Researcher: The site is mostly an exposed run of strands, where a few greasy side chains lie among polar and charged ones. A binder has to cover the former without stranding the latter from water. The target is a PaaI family thioesterase from a Planctomycetaceae bacterium, and the binder is a 65-residue, three-helix minibinder.

Target: MLHRQVPLLDTLGIEPIEAHKGVARLRMTVDERHLRTLGMLHGGVTATLLDTALGYAVTSLAAEGFHAVTAQLNVNFTRPVSRGEVLEATGLVLHSGSQTAVASGEVRNADGKLIATATGTFLYLRLS

Starting binder: SDDDFEATEEHLEIFRQMVRSAKENGVESDFEALAEAYKAELEENGELSPYKRALLEIIEEILNS

The two are predicted to dock like this:
């Protein structure tokens, strides 16, 4: 199972479920720390959840010693989310080259309704 | 990782579900753009990798139905 080594994921309560062979799944329950005015999920949190899902999917294919860094993220927000909803994000690699990768992703609520979609471009960077 | 990315059946099924969901929710434009890019690559190079052909076929099947 994935190790929780990213402080932001702990801060937001984003739970990595699995990442392997270009696929990743993450889960998050919406609570007070995620809300904007009017009690709805802040779009920035949704974008962070998607960026994480896509990044984990890409990293699952990275050569040893490399990590994925986001170069571009495009998000479509399709449904508002309220406090208490459980969200699941799925990331899927579409293309993985020697230096870059492209991934797609989506977030769904417990009823299976689409909350948001994303596409992103990632760079493979060497880690020390 | 290269152009011949080895996709599992699970990978392709997740892709299919994402394309279908995008169409149902009116947010399919990124998949349309991907299909056009693959068609342009096919025209320019005369071929696509088996993986890219699989993705293109899925997009066209769902979005042109």
């Amino acid at each position: 199972m994935l190790h929780r080594q990213v402080p932001l994921l702990d801060t937001l309560g984003i739970e990595p479920i699995e990442a392997h062979k270009g696929v990743a799944r993450l889960r998050m329950t919406v609570d007070e720390r995620h809300l904007r005015t009017l009690g709805m999920l802040h779009g920035g949190v949704t974008a962070t959840l998607l960026d994480t899902a896509l990044g984990y999917a890409v990293t699952s294919l990275a050569a040893e010693g490399f990590h994925a860094v986001t170069a571009q993220l495009n998000v479509n927000f399709t449904r508002p989310v309220s406090r208490g909803e459980v969200l699941e994000a799925t990331g899927l690699v579409l293309h993985s080259g020697s230096q870059t990768a492209v991934a797609s992703g989506e977030v769904r609520n417990a009823d299976g309704k689409l909350i948001a979609t994303a596409t992103g471009t990632f760079l493979y960077l060497r880690l020390s | 990782s290269d152009d011949d990315f080895e996709a599992t059946e699970e990978h392709l099924e997740i892709f299919r579900q994402m394309v279908r969901s995008a169409k149902e929710n009116g947010v399919e434009s990124d998949f349309e753009a991907l299909a056009e890019a693959y068609k342009a690559e096919l025209e320019e190079n005369g071929e696509l990798s088996p993986y890219k052909r699989a993705l293109l076929e899925i997009i066209e099947e769902i979005l042109n139905s």

Modeller: All structures here are predicted, and every effect rests on a computed score for the interface, with nothing measured. At the start, the binder's first helix lies over target V23 and L92, its second helix meets target T119, and its third meets target V93 and L94. Mutations are always in the binder, and each design is compared with the working design, the best up to that point.

Researcher: What do H11K in the first helix and L55Q in the third do?

Modeller: The design is superior by the score and becomes the working design. K11 gives up the histidine's hydrogen bond to the backbone of target V93, but lies against target V23 as well as L92. Where L55 only grazed target L94, Q55 rests on it and bonds to its backbone, although binder Y51 loses its own bond there. Either mutation could account for the gain.

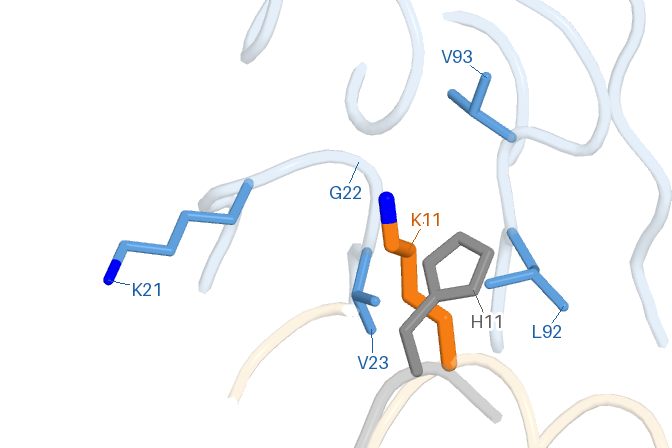
H11K beside target K21, V23, L92 and V93, with the old side chain gray, the new one orange and target residues blue. These views use one predicted model apiece and draw its polar contacts as dashes; some don't hold up in repeat predictions, and the text doesn't count them.

Researcher: What about D4S in the opening loop, with K52Y in the third helix?

Modeller: That pair is inferior by the score. S4 hardly reaches the target, and Y52 leans on target H95 as the lysine did. Elsewhere some contacts appear, but binder V27 leaves target T78 and binder Y51 leaves target L94, which may explain the decline.

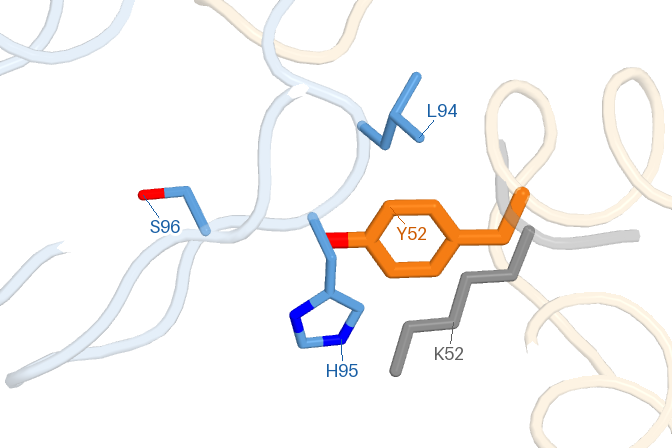
K52Y with target L94, H95 and S96.

Researcher: And A7M in that loop, with I14V in the first helix?

Modeller: Far inferior by the score, and the binder can no longer be placed reliably. A7 only brushed target K21, whereas I14 covered target V23 and L92. Valine is one carbon shorter and less suited to a helix, so it may cover that patch poorly, though M7 could also be responsible.

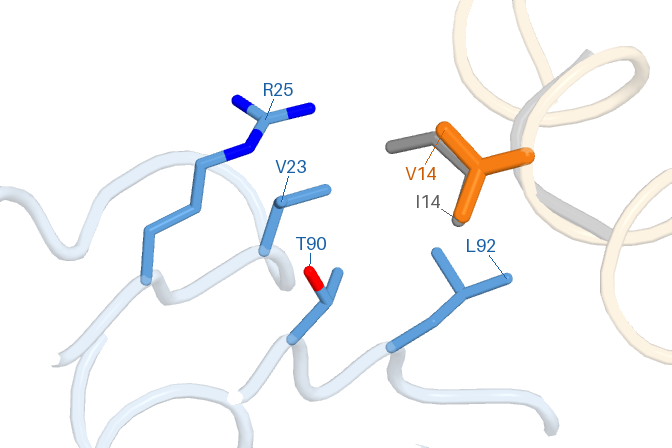
I14V with target V23, R25, T90 and L92.

Researcher: How does M18F in the first helix fare with V27P in the loop after it?

Modeller: By the score it is far inferior, with no dependable arrangement of the complex. M18 lay across target T90, L92, S104, G105 and E106, and V27 sat on target N76 and T78. A rigid ring may not follow the surface as methionine does, and proline may distort the loop.

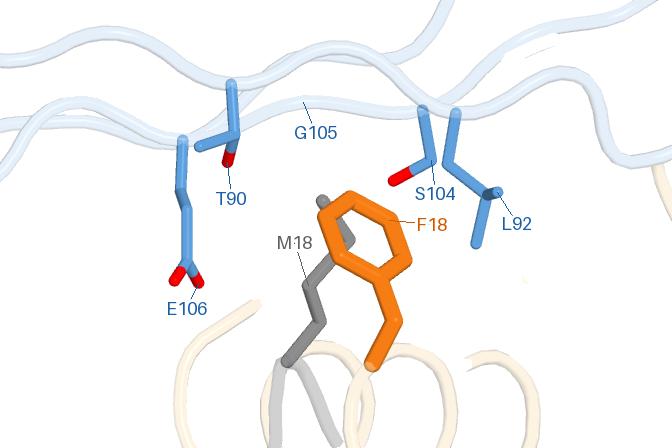
M18F with target T90, L92, S104, G105 and E106.

Researcher: Suppose V27R is paired with D30A in the second helix.

Modeller: The result is far inferior by the score, and the binding mode is uncertain. D30 hydrogen-bonded to target N74 and N76 while resting on T119, and alanine cannot make those bonds. Arginine also puts a long, charged chain where compact V27 met the target.

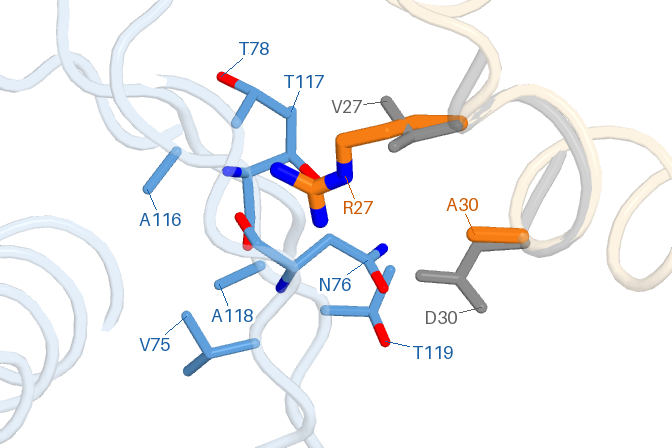
V27R and D30A, laid onto the earlier pose, near target N76, T78, T117 and T119.

Researcher: What comes of Q17D in the first helix with D30Y?

Modeller: This design is far inferior by the score and has no trustworthy placement. Q17 scarcely reached target R108, so it had little contact to lose. Tyrosine may be too bulky for the spot D30 occupied by target N74, N76 and T119, though aspartate at 17 could also unsettle the helix.

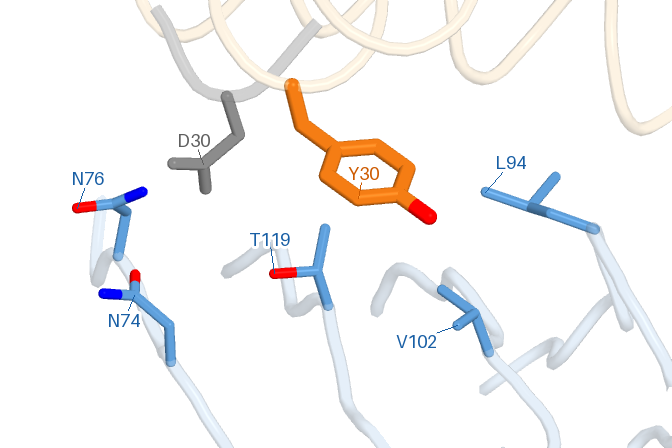
D30Y with target N74, N76, L94, V102 and T119.

Researcher: And D30Q with Y38I, both in the second helix?

Modeller: It is inferior by the score. Q30 stays on target T119, but trades the bonds to target N74 and N76 for one to T117. I38 loses the tyrosine's faint touch on target L94. The longer, neutral glutamine seems an imperfect substitute for aspartate, but its effect is not isolated.

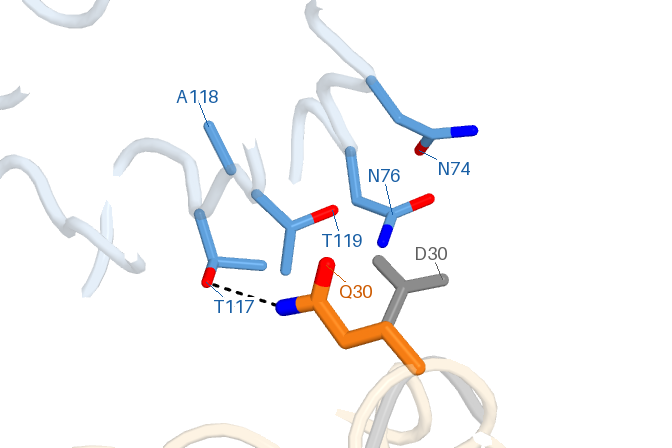
D30Q with target N74, N76, T117 and T119.

Researcher: How do F15Y and Q17T work out in the first helix?

Modeller: They leave the design far inferior by the score, without a credible docked position. F15 lay on target L92 and L94, where an added hydroxyl might be buried without a partner. Threonine replaces a residue that just skimmed target R108, but its branching may weaken the helix.

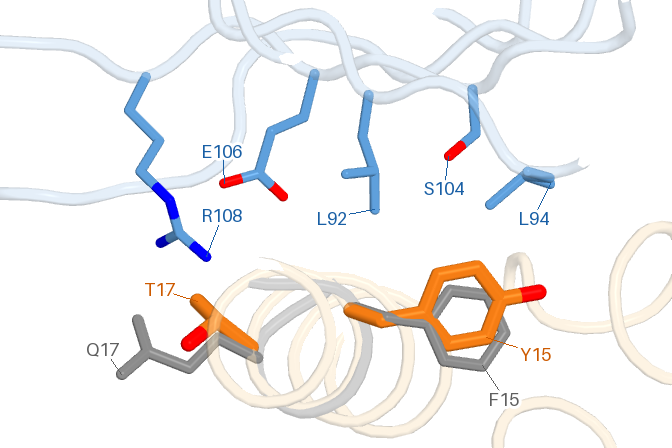
F15Y and Q17T, laid onto the earlier pose, near target L92, L94 and R108.

Researcher: What happens with S21G in the first helix and K52P in the third?

Modeller: The two designs are about level by the score, so the working design stays. G21 loses the serine's hydrogen bond to target R108, and P52 no longer holds against target H95. Neither contact appears essential.

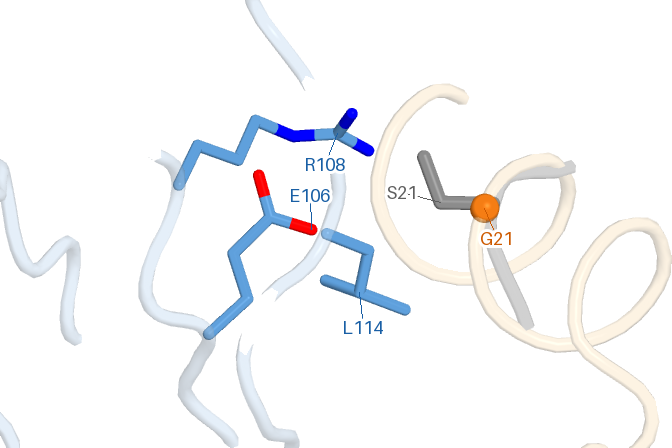
S21G with target E106, R108 and L114.

Researcher: What about M18N with D30N?

Modeller: That combination is far inferior by the score, and where the binder sits becomes unclear. Asparagine is too short and polar to reproduce methionine's spread from target T90 to E106. At 30 it keeps the shape that met target N74 and N76, but drops the charge and turns an acceptor into a donor. Either could be costly.

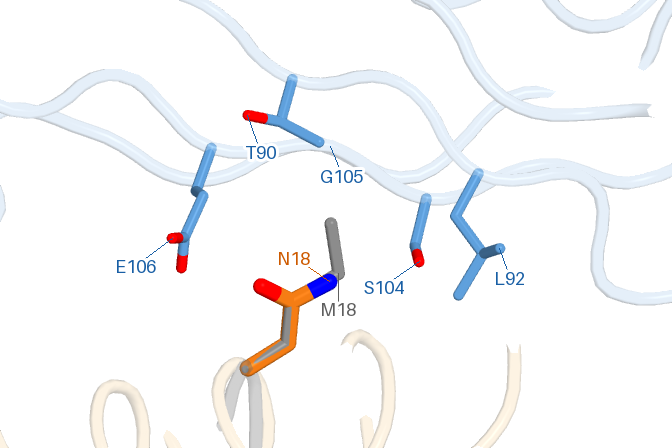
M18N, laid onto the earlier pose, with target T90, L92, S104, G105 and E106.

Researcher: And F5V in the opening loop with Q17S?

Modeller: This one is superior by the score, and both mutations enter the working design. F5 had no stable contact by this stage, while V5 settles on target L61 and S96. S17 hydrogen-bonds to target R108, which glutamine only approached, and binder K11 gains a bond to the backbone of target K21. The smaller side chains may simply fit more closely.

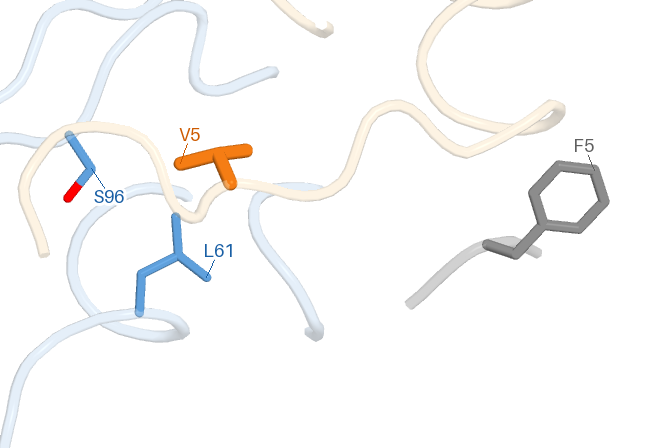
F5V, with the old binder laid onto the new pose, beside target L61 and S96.

Researcher: What do F15H and M18R do together?

Modeller: They make a design far inferior by the score, with no convincing pose. F15 and M18 both covered target L92, and F15 also covered target L94. A polar ring and a charged chain would probably pay heavily to shed water against those leucines.

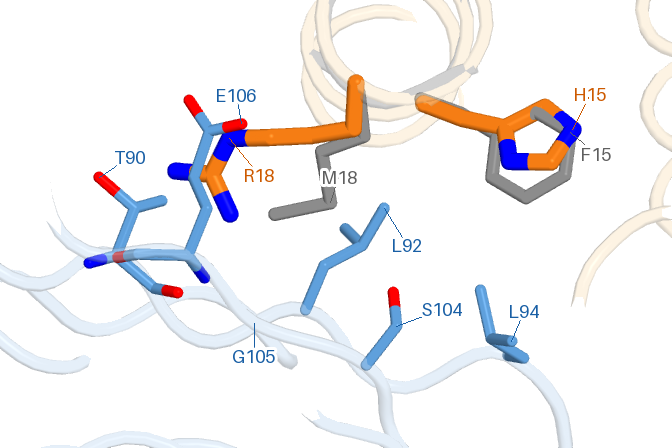
M18R and F15H, laid onto the earlier pose, near target L92, L94, S104 and E106.

Researcher: How about K11R with L34Y in the second helix?

Modeller: By the score, that is inferior. R11 keeps the bond to the backbone of target K21 and the contact with L92, but lies on K21 in place of V23. Y34 reaches target L94, V102 and T119, well beyond what leucine touched, while binder S17 loses its bond to target R108. A broader footprint does not guarantee improvement.

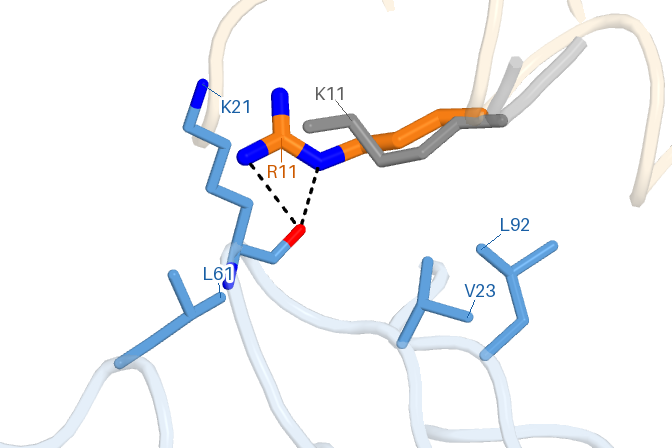
K11R with target K21, V23, L61 and L92.

Researcher: And M18N alongside Y38W?

Modeller: Far inferior by the score, with the binder's position unresolved. Y38 was only at the fringe of target L94, while M18 covered target L92 and its neighbours. Both designs containing N18 lose their placement, which casts suspicion on it, although each has a second mutation.

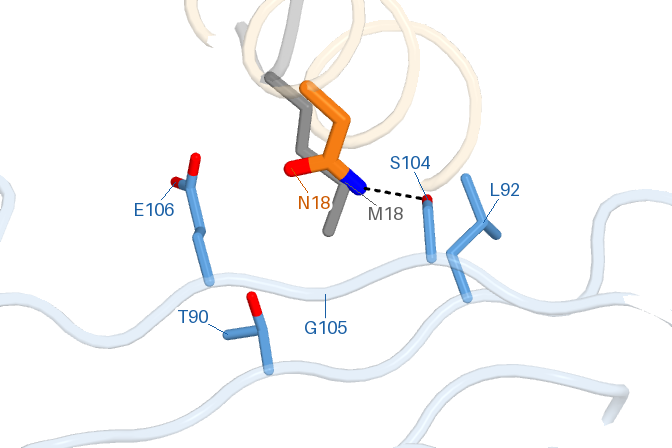
M18N with target T90, L92, S104, G105 and E106.

Researcher: What follows from D2S in the opening loop with S17Q?

Modeller: The score is essentially unchanged, and the working design stands. Residue 2 stays at the margin of target H95 and S96 either way. Restoring glutamine at 17 removes the bond to target R108, hinting that V5 mattered more in the earlier gain, unless S2 compensates here.

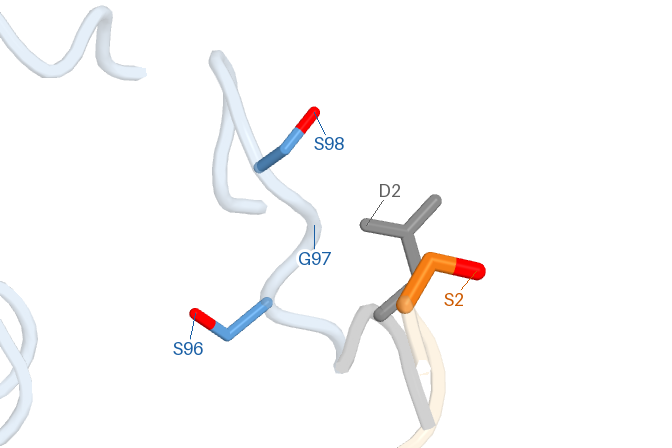
D2S with target S96, G97 and S98.

Researcher: How does K11R fare with M18Q?

Modeller: The pair is inferior by the score. R11 again loses target V23. Q18 hydrogen-bonds to target S104 and the backbone of T90 and stays on G105 and E106, but leaves L92. Glutamine is close to methionine in length and flexibility, which may preserve the pose, yet its bonds apparently do not repay the nonpolar contacts the pair gives up.

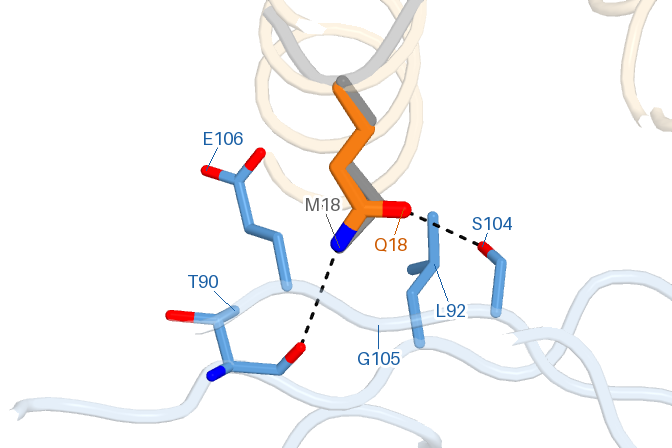
M18Q with target T90, L92, S104, G105 and E106.

Researcher: What about I14D with D30P?

Modeller: The design comes out far inferior by the score and lacks a reliable fit. Aspartate brings a charge to where I14 covered target V23 and L92. Proline cannot make D30's bond to target N74, and it may also disturb the second helix.

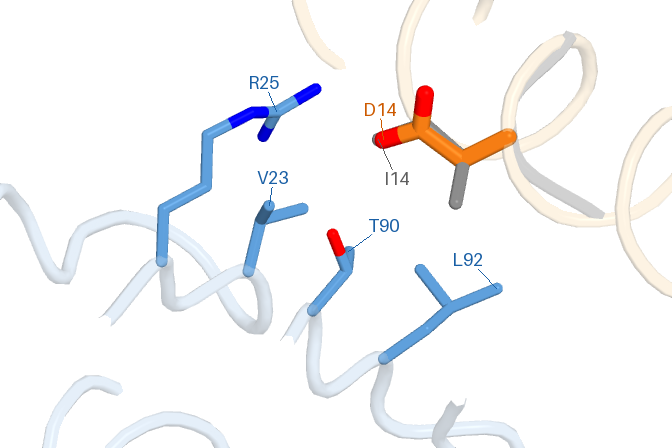
I14D, laid onto the earlier pose, with target V23, R25, T90 and L92.

Researcher: And V5G with E10Q in the first helix?

Modeller: That is far inferior by the score, with no clear binding position. Glycine removes the side chain that rested on target L61 and S96 and probably loosens the loop. E10 only skirted target H20 and V23. These modest contacts do not fully explain so large a drop.

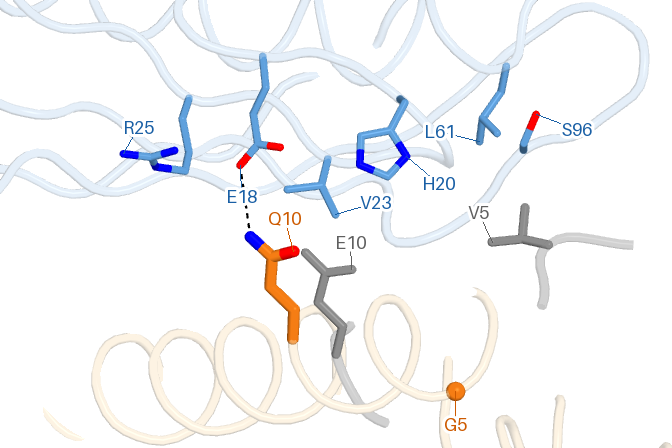
E10Q and V5G near target E18, H20, V23, L61 and S96.

Researcher: What do F15L and F31Y, in the first and second helices, do?

Modeller: The design is superior by the score and takes over as the working design. L15 keeps target L92 but releases L94. F31 had no lasting target contact, whereas Y31 rests on target S104 and hydrogen-bonds to it. Binder V27 gains target T117 and binder D30 bonds to target T119, while binder M18 leaves target T90. The smaller leucine may make room for the tyrosine, but neither is seen alone.

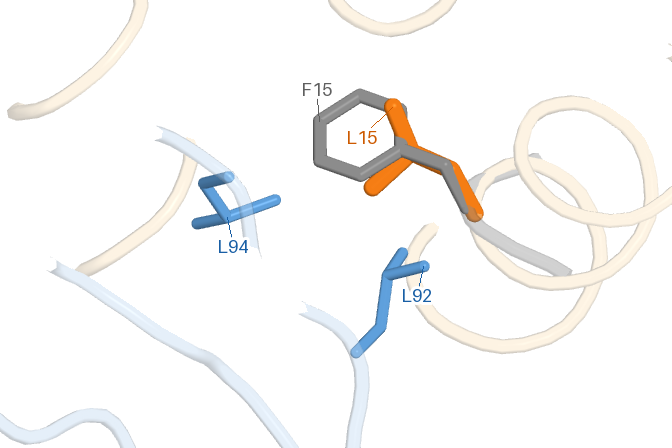
F15L with target L92 and L94.

Researcher: Which design is best overall?

Modeller: That one, carrying F5V, H11K, F15L, Q17S, F31Y and L55Q. It is far superior to the start by the score, and its interface is predicted with confidence, though real binding remains unknown.

Final binder: SDDDVEATEEKLEILRSMVRSAKENGVESDYEALAEAYKAELEENGELSPYKRAQLEIIEEILNS

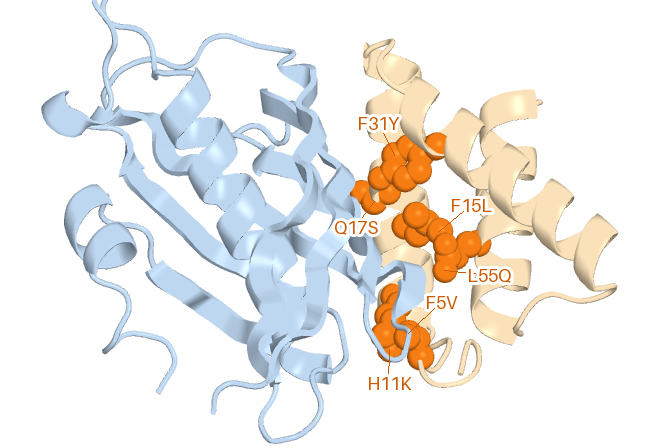
The final complex, with the target pale blue, the binder pale orange and side chains that differ from the start as orange spheres.

Researcher: What does this target want from a binder?

Modeller: The predictions favor nonpolar cover centred on target L92, supplied by binder I14, L15, M18 and the hydrocarbon stem of K11. Position 18 appears to suit a long, flexible, unbranched side chain, and position 15 a purely nonpolar one. Compact valines fit at binder 5, against target S96, and at binder 27, against target N76, T78 and T117.

Around that core, they favor polar groups with definite partners: binder D30 with target N74 and T119, binder Y31 with target S104, and binder K11, Y51 and Q55 with the target's backbone. Binder positions 2, 21 and 52 look more tolerant, and the bond from binder S17 to target R108 may be optional.

They disfavor polar or charged replacements at binder 14, 15 and 18, shortening I14, arginine at 11, glycine at 5, and every replacement tried for V27 or D30. Since all the mutations come in pairs, these preferences for single positions remain inferences.